An arginine on a helix of the CRISPR-associated endoribonuclease Cas2 lay where the heavy (VH) and light (VL) chains of a designed antibody Fv met its surface. This Cas2, from the thioautotrophic gill symbiont of Bathymodiolus thermophilus, was the target. All structures and effects on binding described here were computed, not measured.

Target sequence: MKYYVFCFDIADNKVRYRVSRILLDYGDRVQGSVFELALKSHHDIAKILEKINKIINPMTDDVRYYYLSGESLRRSKNLQGERVKQTPAIIIV

Starting design: VH: QVQLQESGPGLVQPSQSLSITCTVSGFSLDESSVHWVRQSPGKGLEWLGVIGANVGERYNAAFISRLSISKDNSKSQVFFKMNSLQTNDTAIYFCVRENSEDFIFDYWGQGTLVTVSA VL: DVLMTQTPLSLPVSLGDQASISCRSSQTLLLFDDVTLLEWYLQKPGQSPKLLIYKASNRFSGVPDRFSGSGSGTDFTLKISRVEAADLGVYYCFQSLHSPRTFGGGTKLEIK

The two are predicted to dock like this:
């Protein structure tokens, strides 16, 4: 799994709702406009960005993401010392 | 008109795998996510997971070790597979559309009963 | 997991009565501002659930105005102003903010 943090500043309430709901299919809201996503591949990020880009207004809205891998994923924590929520490994025999 | 229809085996023996096919019409799997929900006497309604319109899947953590959801957009089909069934997995299994406008469960399949018994 | 607690479990009514069903969540369902990810579904015998209310208070298309949803945060109510025979069945609240998404245990609306 690949882990991302999405943050946004979106002016219109309808657009903010739609972006939030798109992200909720792939991750959790951890703050008002901050989402932690788990995706299978980097290809999936491009599809999410394409959907978001069709509905935001670039004159008023900003959406950013940060890829967390390796040491960054291990070191990223909340105030309670809890790490980014991760999907358990699936073993198919 | 939007329609979802589940097709499953009916009877499954303990420890075996369950496969259900959801066939959709009236909408594109490229535009709407499909969710799986089951209903049992012991647990009521349970959300199991989702397959996204354009990207991956997400599972209820309680099922992630034995559940996989996939789809074939060209066939308008979503596939549900759950391994290692036990008697408490006896339930009606639904596939459900999340619409792209309001992100609500606006259309449900009729459901398919799966009975797990020896 | 977010626990969704419905009361009562069974609600016997006469046709024409007002009915009121409560749902409480173990965590807030507020996404932001005035957007709350709480839904109500009705399941009639032998049928799949059907959506009535979303965002706590928005009626879904085709739902009569005798259905109304209210509440915020963790405390929610569905009201039916004049119960009709078509309204009988089991009502479920549902939250879609937290993973896993969770349903309430149901409230059966039935004739006394």
């Amino acid at each position: 799994m690949k882990y991302y943090v999405f943050c946004f500043d979106i002016a219109d309430n309808k657009v903010r709702y739609r972006v939030s709901r798109i992200l909720l299919d792939y991750g959790d809201r951890v703050q008002g406009s901050v989402f932690e996503l788990a995706l299978k591949s980097h290809h999936d990020i491009a599809k999410i960005l394409e959907k978001i880009n069709k509905i935001i207004n670039p004159m008023t809205d900003d959406v950013r993401y940060y890829y967390l891998s390796g040491e960054s994923l291990r070191r990223s924590k909340n105030l309670q010392g809890e790490r980014v929520k991760q999907t358990p490994a699936i073993i198919i025999v | 008109q939007v329609q979802l229809q589940e097709s499953g085996p009916g009877l499954v023996q303990p420890s075996q795998s369950l496969s259900i096919t959801c066939t959709v019409s009236g909408f594109s799997l490229d535009e709407s996510s499909v969710h799986w929900v089951r209903q049992s006497p012991g647990k009521g309604l349970e959300w199991l997971g989702v397959i996204g319109a354009n990207v991956g899947e997400r599972y209820n953590a309680a099922f992630i070790s034995r559940l996989s959801i996939s789809k074939d957009n060209s066939k308008s089909q979503v596939f549900f597979k759950m391994n290692s069934l036990q008697t408490n997995d006896t339930a009606i299994y639904f596939c459900v559309r999340e619409n792209s406008e309001d992100f609500i469960f606006d259309y449900w399949g009729q459901g398919t009963l799966v009975t797990v018994s020896a | 997991d977010v626990l969704m607690t419905q009361t009562p479990l069974s609600l016997p009514v006469s046709l024409g009565d007002q009915a009121s069903i409560s749902c409480r969540s173990s965590q807030t369902l507020l996404l932001f501002d005035d957007v709350t990810l709480l839904e109500w579904y009705l399941q009639k015998p032998g049928q799949s659930p059907k959506l009535l209310i979303y965002k706590a208070s928005n009626r879904f298309s085709g739902v009569p105005d005798r259905f109304s949803g209210s509440g915020s945060g963790t405390d929610f109510t569905l009201k039916i102003s004049r119960v009709e025979a078509a309204d009988l069945g089991v009502y479920y609240c549902f939250q879609s903010l937290h993973s896993p998404r969770t349903f309430g245990g149901g409230t059966k609306l039935e004739i006394k």

Numbering is sequential along each chain. Binder residues carry the prefix VH or VL, and unprefixed residues belong to the target. Each trial was made on the template, the best design up to that point.

## Trial 1

The predicted outcome for VH E57Y, VH D102Q, VL F32R and VL S99P, compared with the starting template, was a large loss. No reliable complex emerged. VH E57 had formed a salt bridge with K40, and VL F32 had rested against R16 and Y17. Removing the acid and placing an arginine beside R16 may both have been costly. VH D102 had bonded to Y17 through backbone, while VL S99 had only grazed the target.

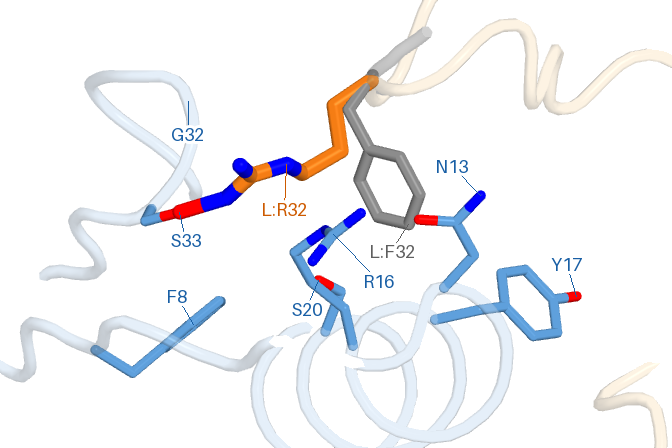
VL F32R near target R16, Y17 and S20, with the old side chain gray, the new one orange and target residues blue. These views use one predicted model apiece and draw its polar contacts as dashes; some don't hold up in repeat predictions, and the text doesn't count them.

## Trial 2

In the variant with VH R58T, VH D102E, VL L37M and VL S99E, predicted recognition was far poorer than in the template. The binding position became uncertain. VH R58, in CDR-H2, had paired with D28 and hydrogen-bonded to the backbone of L24 and G27, a reach that threonine lacks. VL L37 had lain against R21, so its replacement could also have contributed.

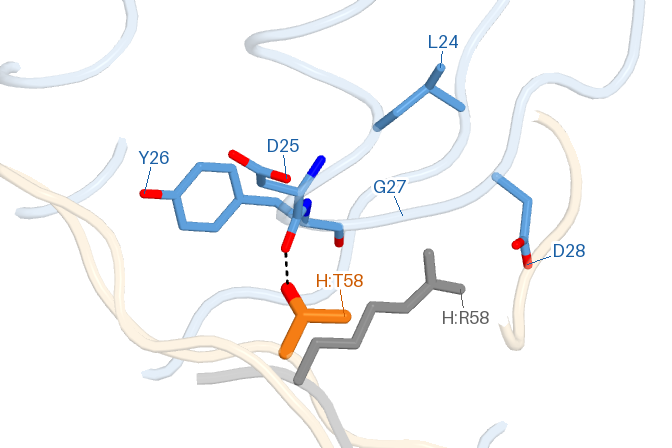
VH R58T beside target residues L24 to D28.

## Trial 3

VH V50T, VH F103V and VL L30I likely made the Fv a looser binder than the template, according to the prediction. No dependable structure was obtained. The ring of VH F103, in CDR-H3, had covered R18, R21 and I22, and valine would probably cover less. VH V50 had only brushed D25, and VL L30 had made a backbone hydrogen bond with R29.

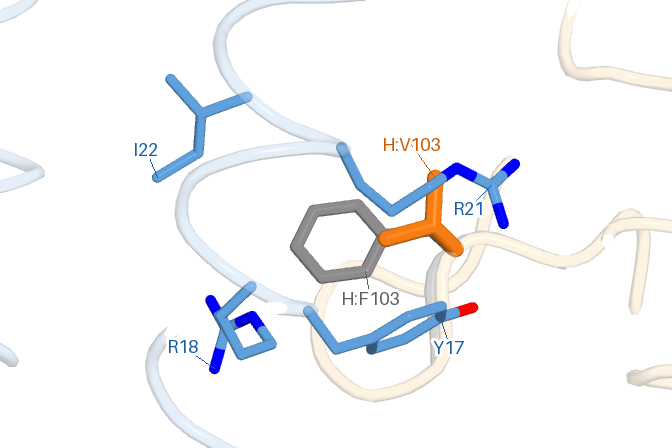
VH F103V with target Y17, R18, R21 and I22.

## Trial 4

For VH N54I, VH S100E, VL V35I and VL N58D, the computed outcome against the template was a gain. VH N54 had touched K47 and bonded to it through backbone. Isoleucine instead made a backbone hydrogen bond with Y26 and nestled against K47, I48 and K51. Lysines have long hydrocarbon stems, so this charged helix could plausibly accommodate a nonpolar partner.

VL I35 kept the contact with Y17, which VL L31 now also reached. VH E100 only skimmed R18 and K51, and VL D58 made no lasting contact. No replacement could be credited alone, and all were carried into the new template.

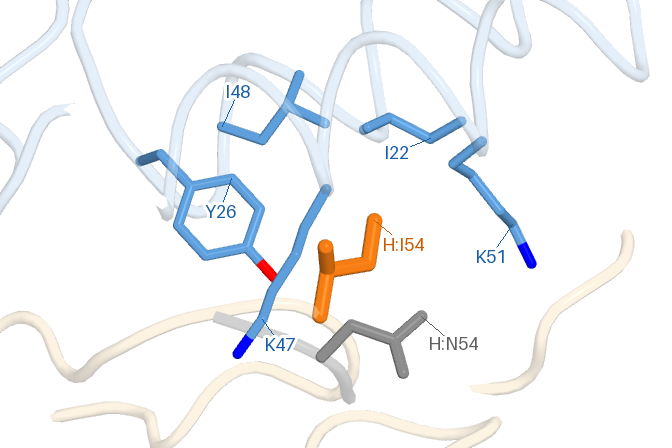
VH N54I among target I22, Y26, K47, I48 and K51.

## Trial 5

With VH F103W, VL L30M and VL F32T, modelled recognition fell far below that of the template. The Fv could not be placed with confidence. Tryptophan may have fitted the surface at R18, R21 and I22 less well than phenylalanine, and threonine removed the ring that had faced R16 and Y17.

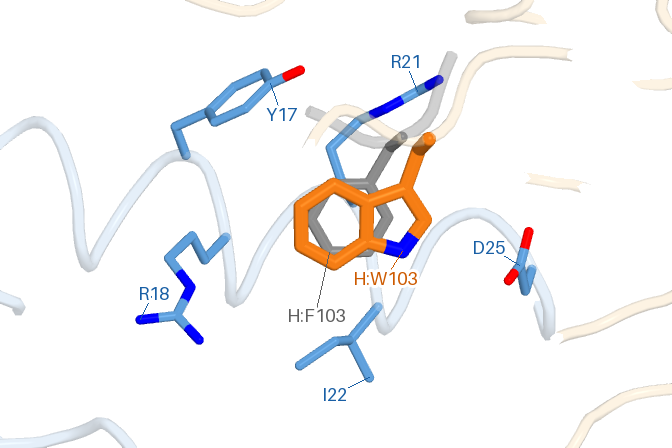
VH F103W near target R18, R21 and I22.

## Trial 6

VH R58H, VH E101I, VL F32W and VL L37Q were predicted to loosen binding relative to the template. VH H58 stayed against Y26 and G27, but exchanged the salt bridge with D28 for a hydrogen bond and lost the bond to the G27 backbone. VH position 101 stayed clear of the target.

VL W32 extended to F8 and S20, and VL Q37 hydrogen-bonded to Y17 and R21. Meanwhile, VL L30 lost its backbone bond with R29 and VL L31 left S20. The new contacts apparently did not repay those surrendered.

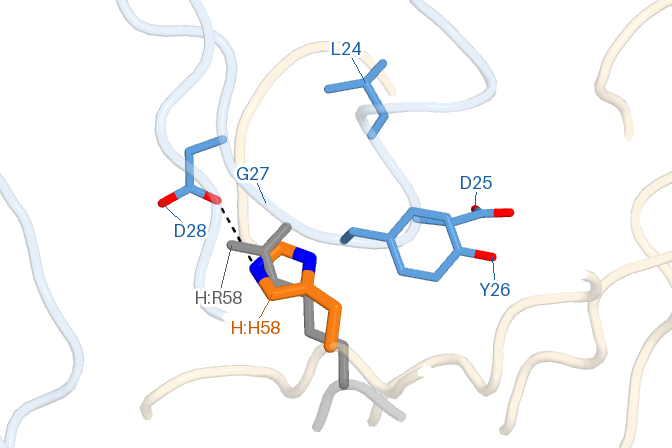
VH R58H with target Y26, G27 and D28.

## Trial 7

The computed result of VH E57L, VL D33L, VL L97D and VL S99T was a large loss against the template. No trustworthy complex was found. The leucines removed acids that had paired with K40 and R16, while VL L97D put a charge where leucine had met L24 and R29. Any of these mismatches could have been responsible.

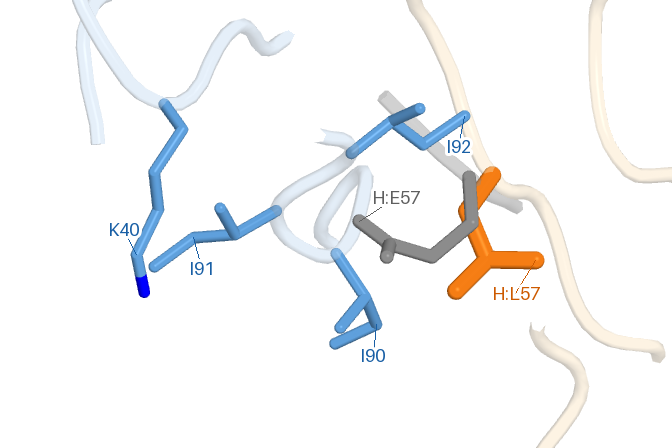
VH E57L near target K40, I90, I91 and I92.

## Trial 8

In the variant carrying VH E101N, VL L30R and VL S99D, predicted recognition was poorer than in the template. VL D99 gained a salt bridge with K85 but also approached the like-charged D28, which may have offset the benefit. VL R30 retained the backbone bond with R29, and VH N101 just reached R18. Nearby, VL F32 shifted from Y17 to S20, and VL D34 bonded to N13. These mixed changes pointed to no single cause.

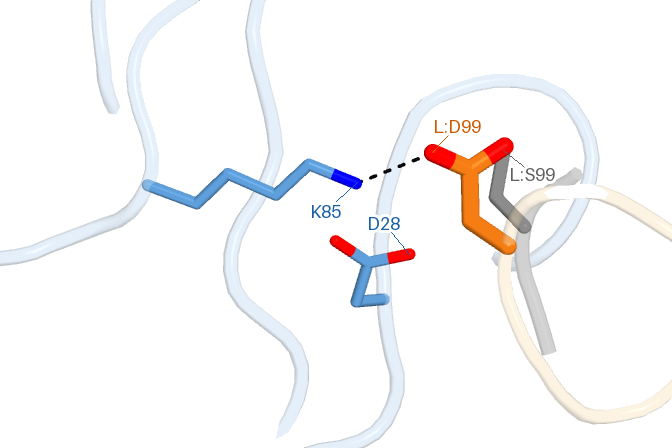
VL S99D with target D28 and K85.

## Trial 9

VH I54V, VH R58N, VH F103P and VL L31F were expected to make a much looser binder than the template. The structure was too uncertain to interpret. Valine shortened the side chain facing K47, I48 and K51, asparagine removed the charge opposite D28, and proline both removed an aromatic ring and constrained the backbone beside R21. Phenylalanine added bulk where VL L31 had met Y17 and S20.

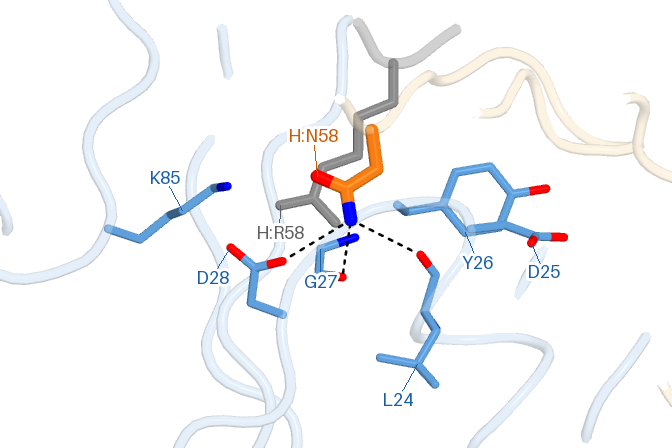
VH R58N near target Y26, G27, D28 and K85.

## Trial 10

The predicted outcome for VH V55L, VH R58Y, VL L30Q and VL L31Q, set against the template, was a heavy loss. No settled binding position resulted. VH V55 had sat among Y26, D44, K47 and I48, where a longer side chain may have been crowded. Tyrosine could not supply the charge of VH R58, and glutamine made VL position 31 polar where it had touched Y17.

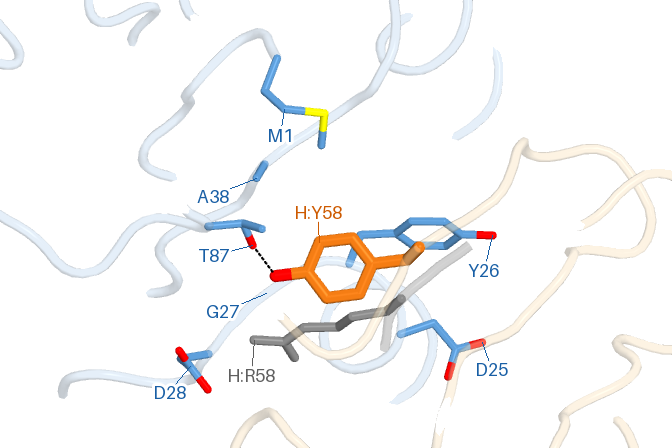
VH R58Y near target D25, Y26, G27 and D28.

## Trial 11

With VH V55F, VH E57D, VL F32K and VL L97W, computed recognition was much poorer than in the template. Again the complex was poorly defined. VH D57 preserved the charge that had faced K40. The other replacements enlarged the side chains beside Y26 and L24 and brought a positive charge toward R16, making crowding or repulsion plausible explanations.

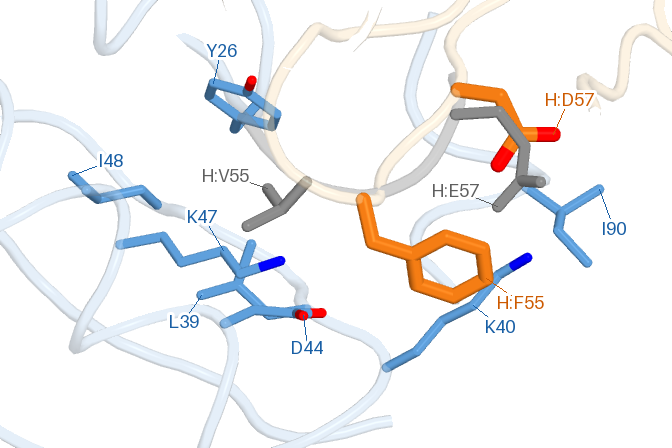
VH V55F and VH E57D near target Y26, K40, D44, K47 and I48.

## Trial 12

VH E57R, VH F103N, VL S96T and VL S99P likely made binding far looser than the template's, as modelled. No credible arrangement of the partners emerged. Arginine reversed the charge opposite K40. The surroundings of R21 also changed, since asparagine replaced the ring lying against it and threonine replaced its hydrogen-bond partner, VL S96.

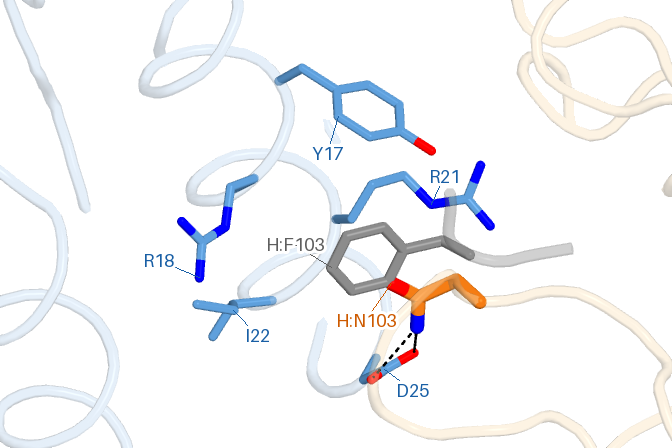
VH F103N with target R18, R21 and I22.

## Trial 13

For VH S32H, VH G52I and VH E57D, the predicted outcome relative to the template was a large gain. VH G52 had scarcely reached Y26, whereas isoleucine lay against both D25 and Y26, probably filling space that glycine had left empty. VH D57 kept the salt bridge with K40, suggesting that the shorter acid had not itself caused the loss in trial 11. VH H32 made no stable contact.

The neighbours adjusted as well. VH I54 reached I22, VH R58 moved its hydrogen bond from the backbone of G27 to that of A38, and VL F32 reached S20. Hydrogen bonds from VH S33 to D25 and VH I54 to Y26 disappeared. Although VH I52 offered the clearest explanation, it was never tested alone. All three replacements entered the template.

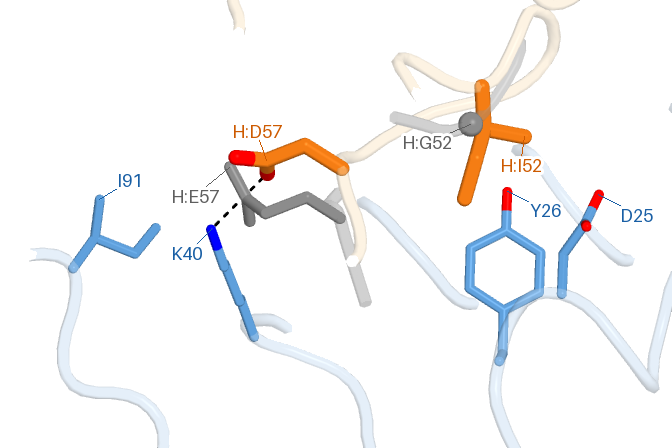
VH G52I and VH E57D with target D25, Y26 and K40.

## Trial 14

In the variant with VH D57P, VH E100R, VL L31F and VL L37F, predicted recognition was far poorer than in the new template. No reliable structure was obtained. In that template, VH D57 and VH E100 had formed salt bridges with K40 and K51, and both acids were now gone. The phenylalanines may also have crowded the helix bearing Y17, S20 and R21.

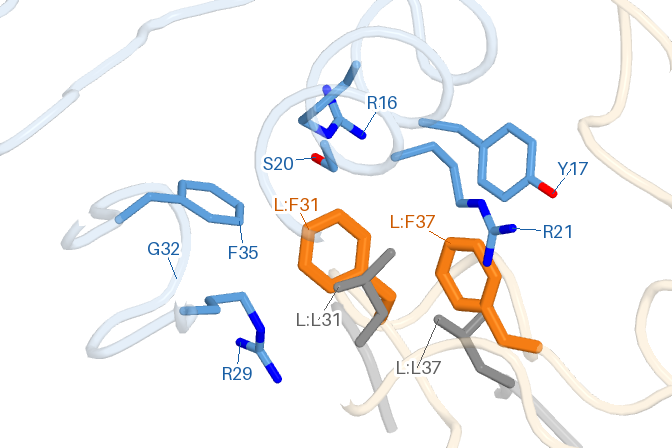
VL L31F and VL L37F near target Y17, S20, R21 and R29.

## Trial 15

VH R58E, VL S96G and VL L97Q were predicted to give a much looser binder than the template. VH E58 gave up the contacts with Y26 and the A38 backbone and lay near D25, where like charges would repel. Glycine lost the hydrogen bond from VL S96 to R21, and VL Q97 only brushed L24, against which leucine had rested. Each replacement thus weakened an existing contact.

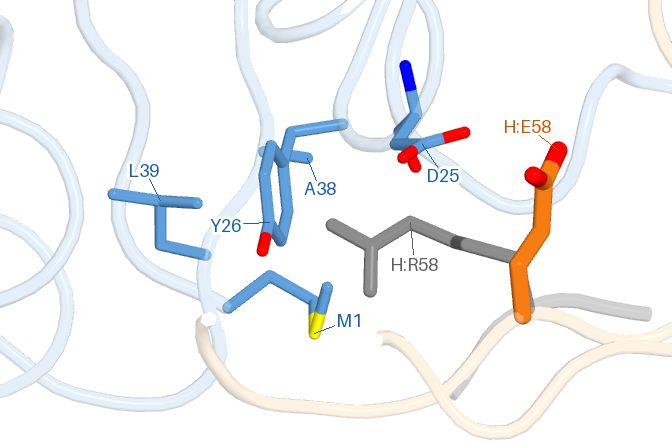
VH R58E near target D25, Y26 and A38.

## Trial 16

The computed outcome for VH E100Q, VH F103H and VL L37F, compared with the template, was a large loss. Neutral VH Q100 lost the salt bridge with K51. VH H103 kept its contact and backbone bond with R21 but left R18 and I22, suggesting that a smaller, polar ring covered this patch poorly. VL F37 spread onto Y17 and L24, yet VL L30 and VL L31 both lost their backbone bonds with R29. As in trial 6, added contacts in CDR-L1 coincided with a poorer hold on that strand.

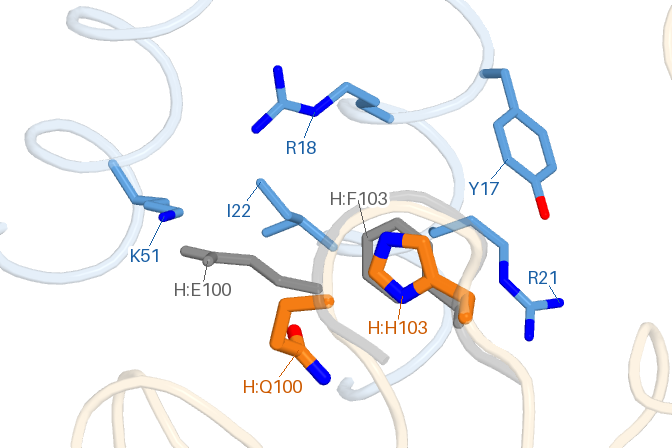
VH F103H and VH E100Q with target R18, R21, I22 and K51.

## The resulting design

The best design came from trial 13. It carried VH S32H, VH G52I, VH N54I, VH E57D, VH S100E, VL V35I and VL N58D, had a confidently modelled interface, and was predicted to bind far better than the starting Fv.

Its sequence: VH: QVQLQESGPGLVQPSQSLSITCTVSGFSLDEHSVHWVRQSPGKGLEWLGVIIAIVGDRYNAAFISRLSISKDNSKSQVFFKMNSLQTNDTAIYFCVRENEEDFIFDYWGQGTLVTVSA VL: DVLMTQTPLSLPVSLGDQASISCRSSQTLLLFDDITLLEWYLQKPGQSPKLLIYKASDRFSGVPDRFSGSGSGTDFTLKISRVEAADLGVYYCFQSLHSPRTFGGGTKLEIK

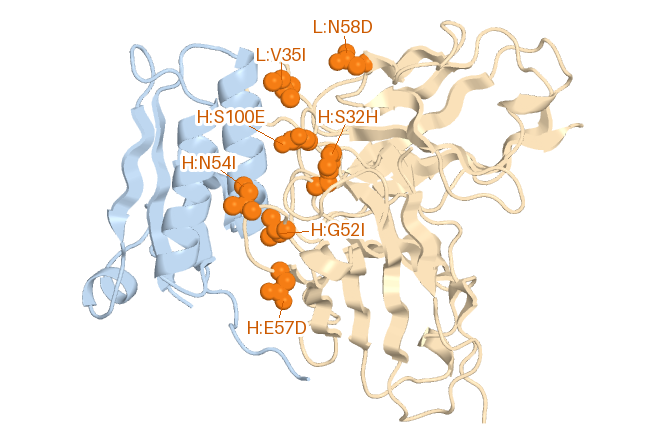
The final complex, with the target pale blue, the binder pale orange and side chains that differ from the start shown as orange spheres.

## What the target favored

Because replacements were always tested in groups, individual preferences remained inferences. The predictions favored branched nonpolar side chains in CDR-H2, with VH I52 against D25 and Y26, VH I54 against I22, K47, I48 and K51, and VH V55 beside Y26. They favored acids opposite the basic residues, with VH D57 at K40, VH E100 at K51 and VL D33 at R16. Arginine at VH 58 and phenylalanine at VH 103 were best retained, since every variant that replaced either fared worse.

On the light chain, the predictions favored VL L31, VL F32 and VL I35 around Y17, VL L37 and VL S96 at R21, and VL L97 at L24, with the backbone bonds from VL L30 and VL L31 to R29 intact. They disfavored variants that removed or reversed paired charges, made these nonpolar contacts polar, or added bulk at VH 55, VL 31 or VL 37, even where new contacts appeared.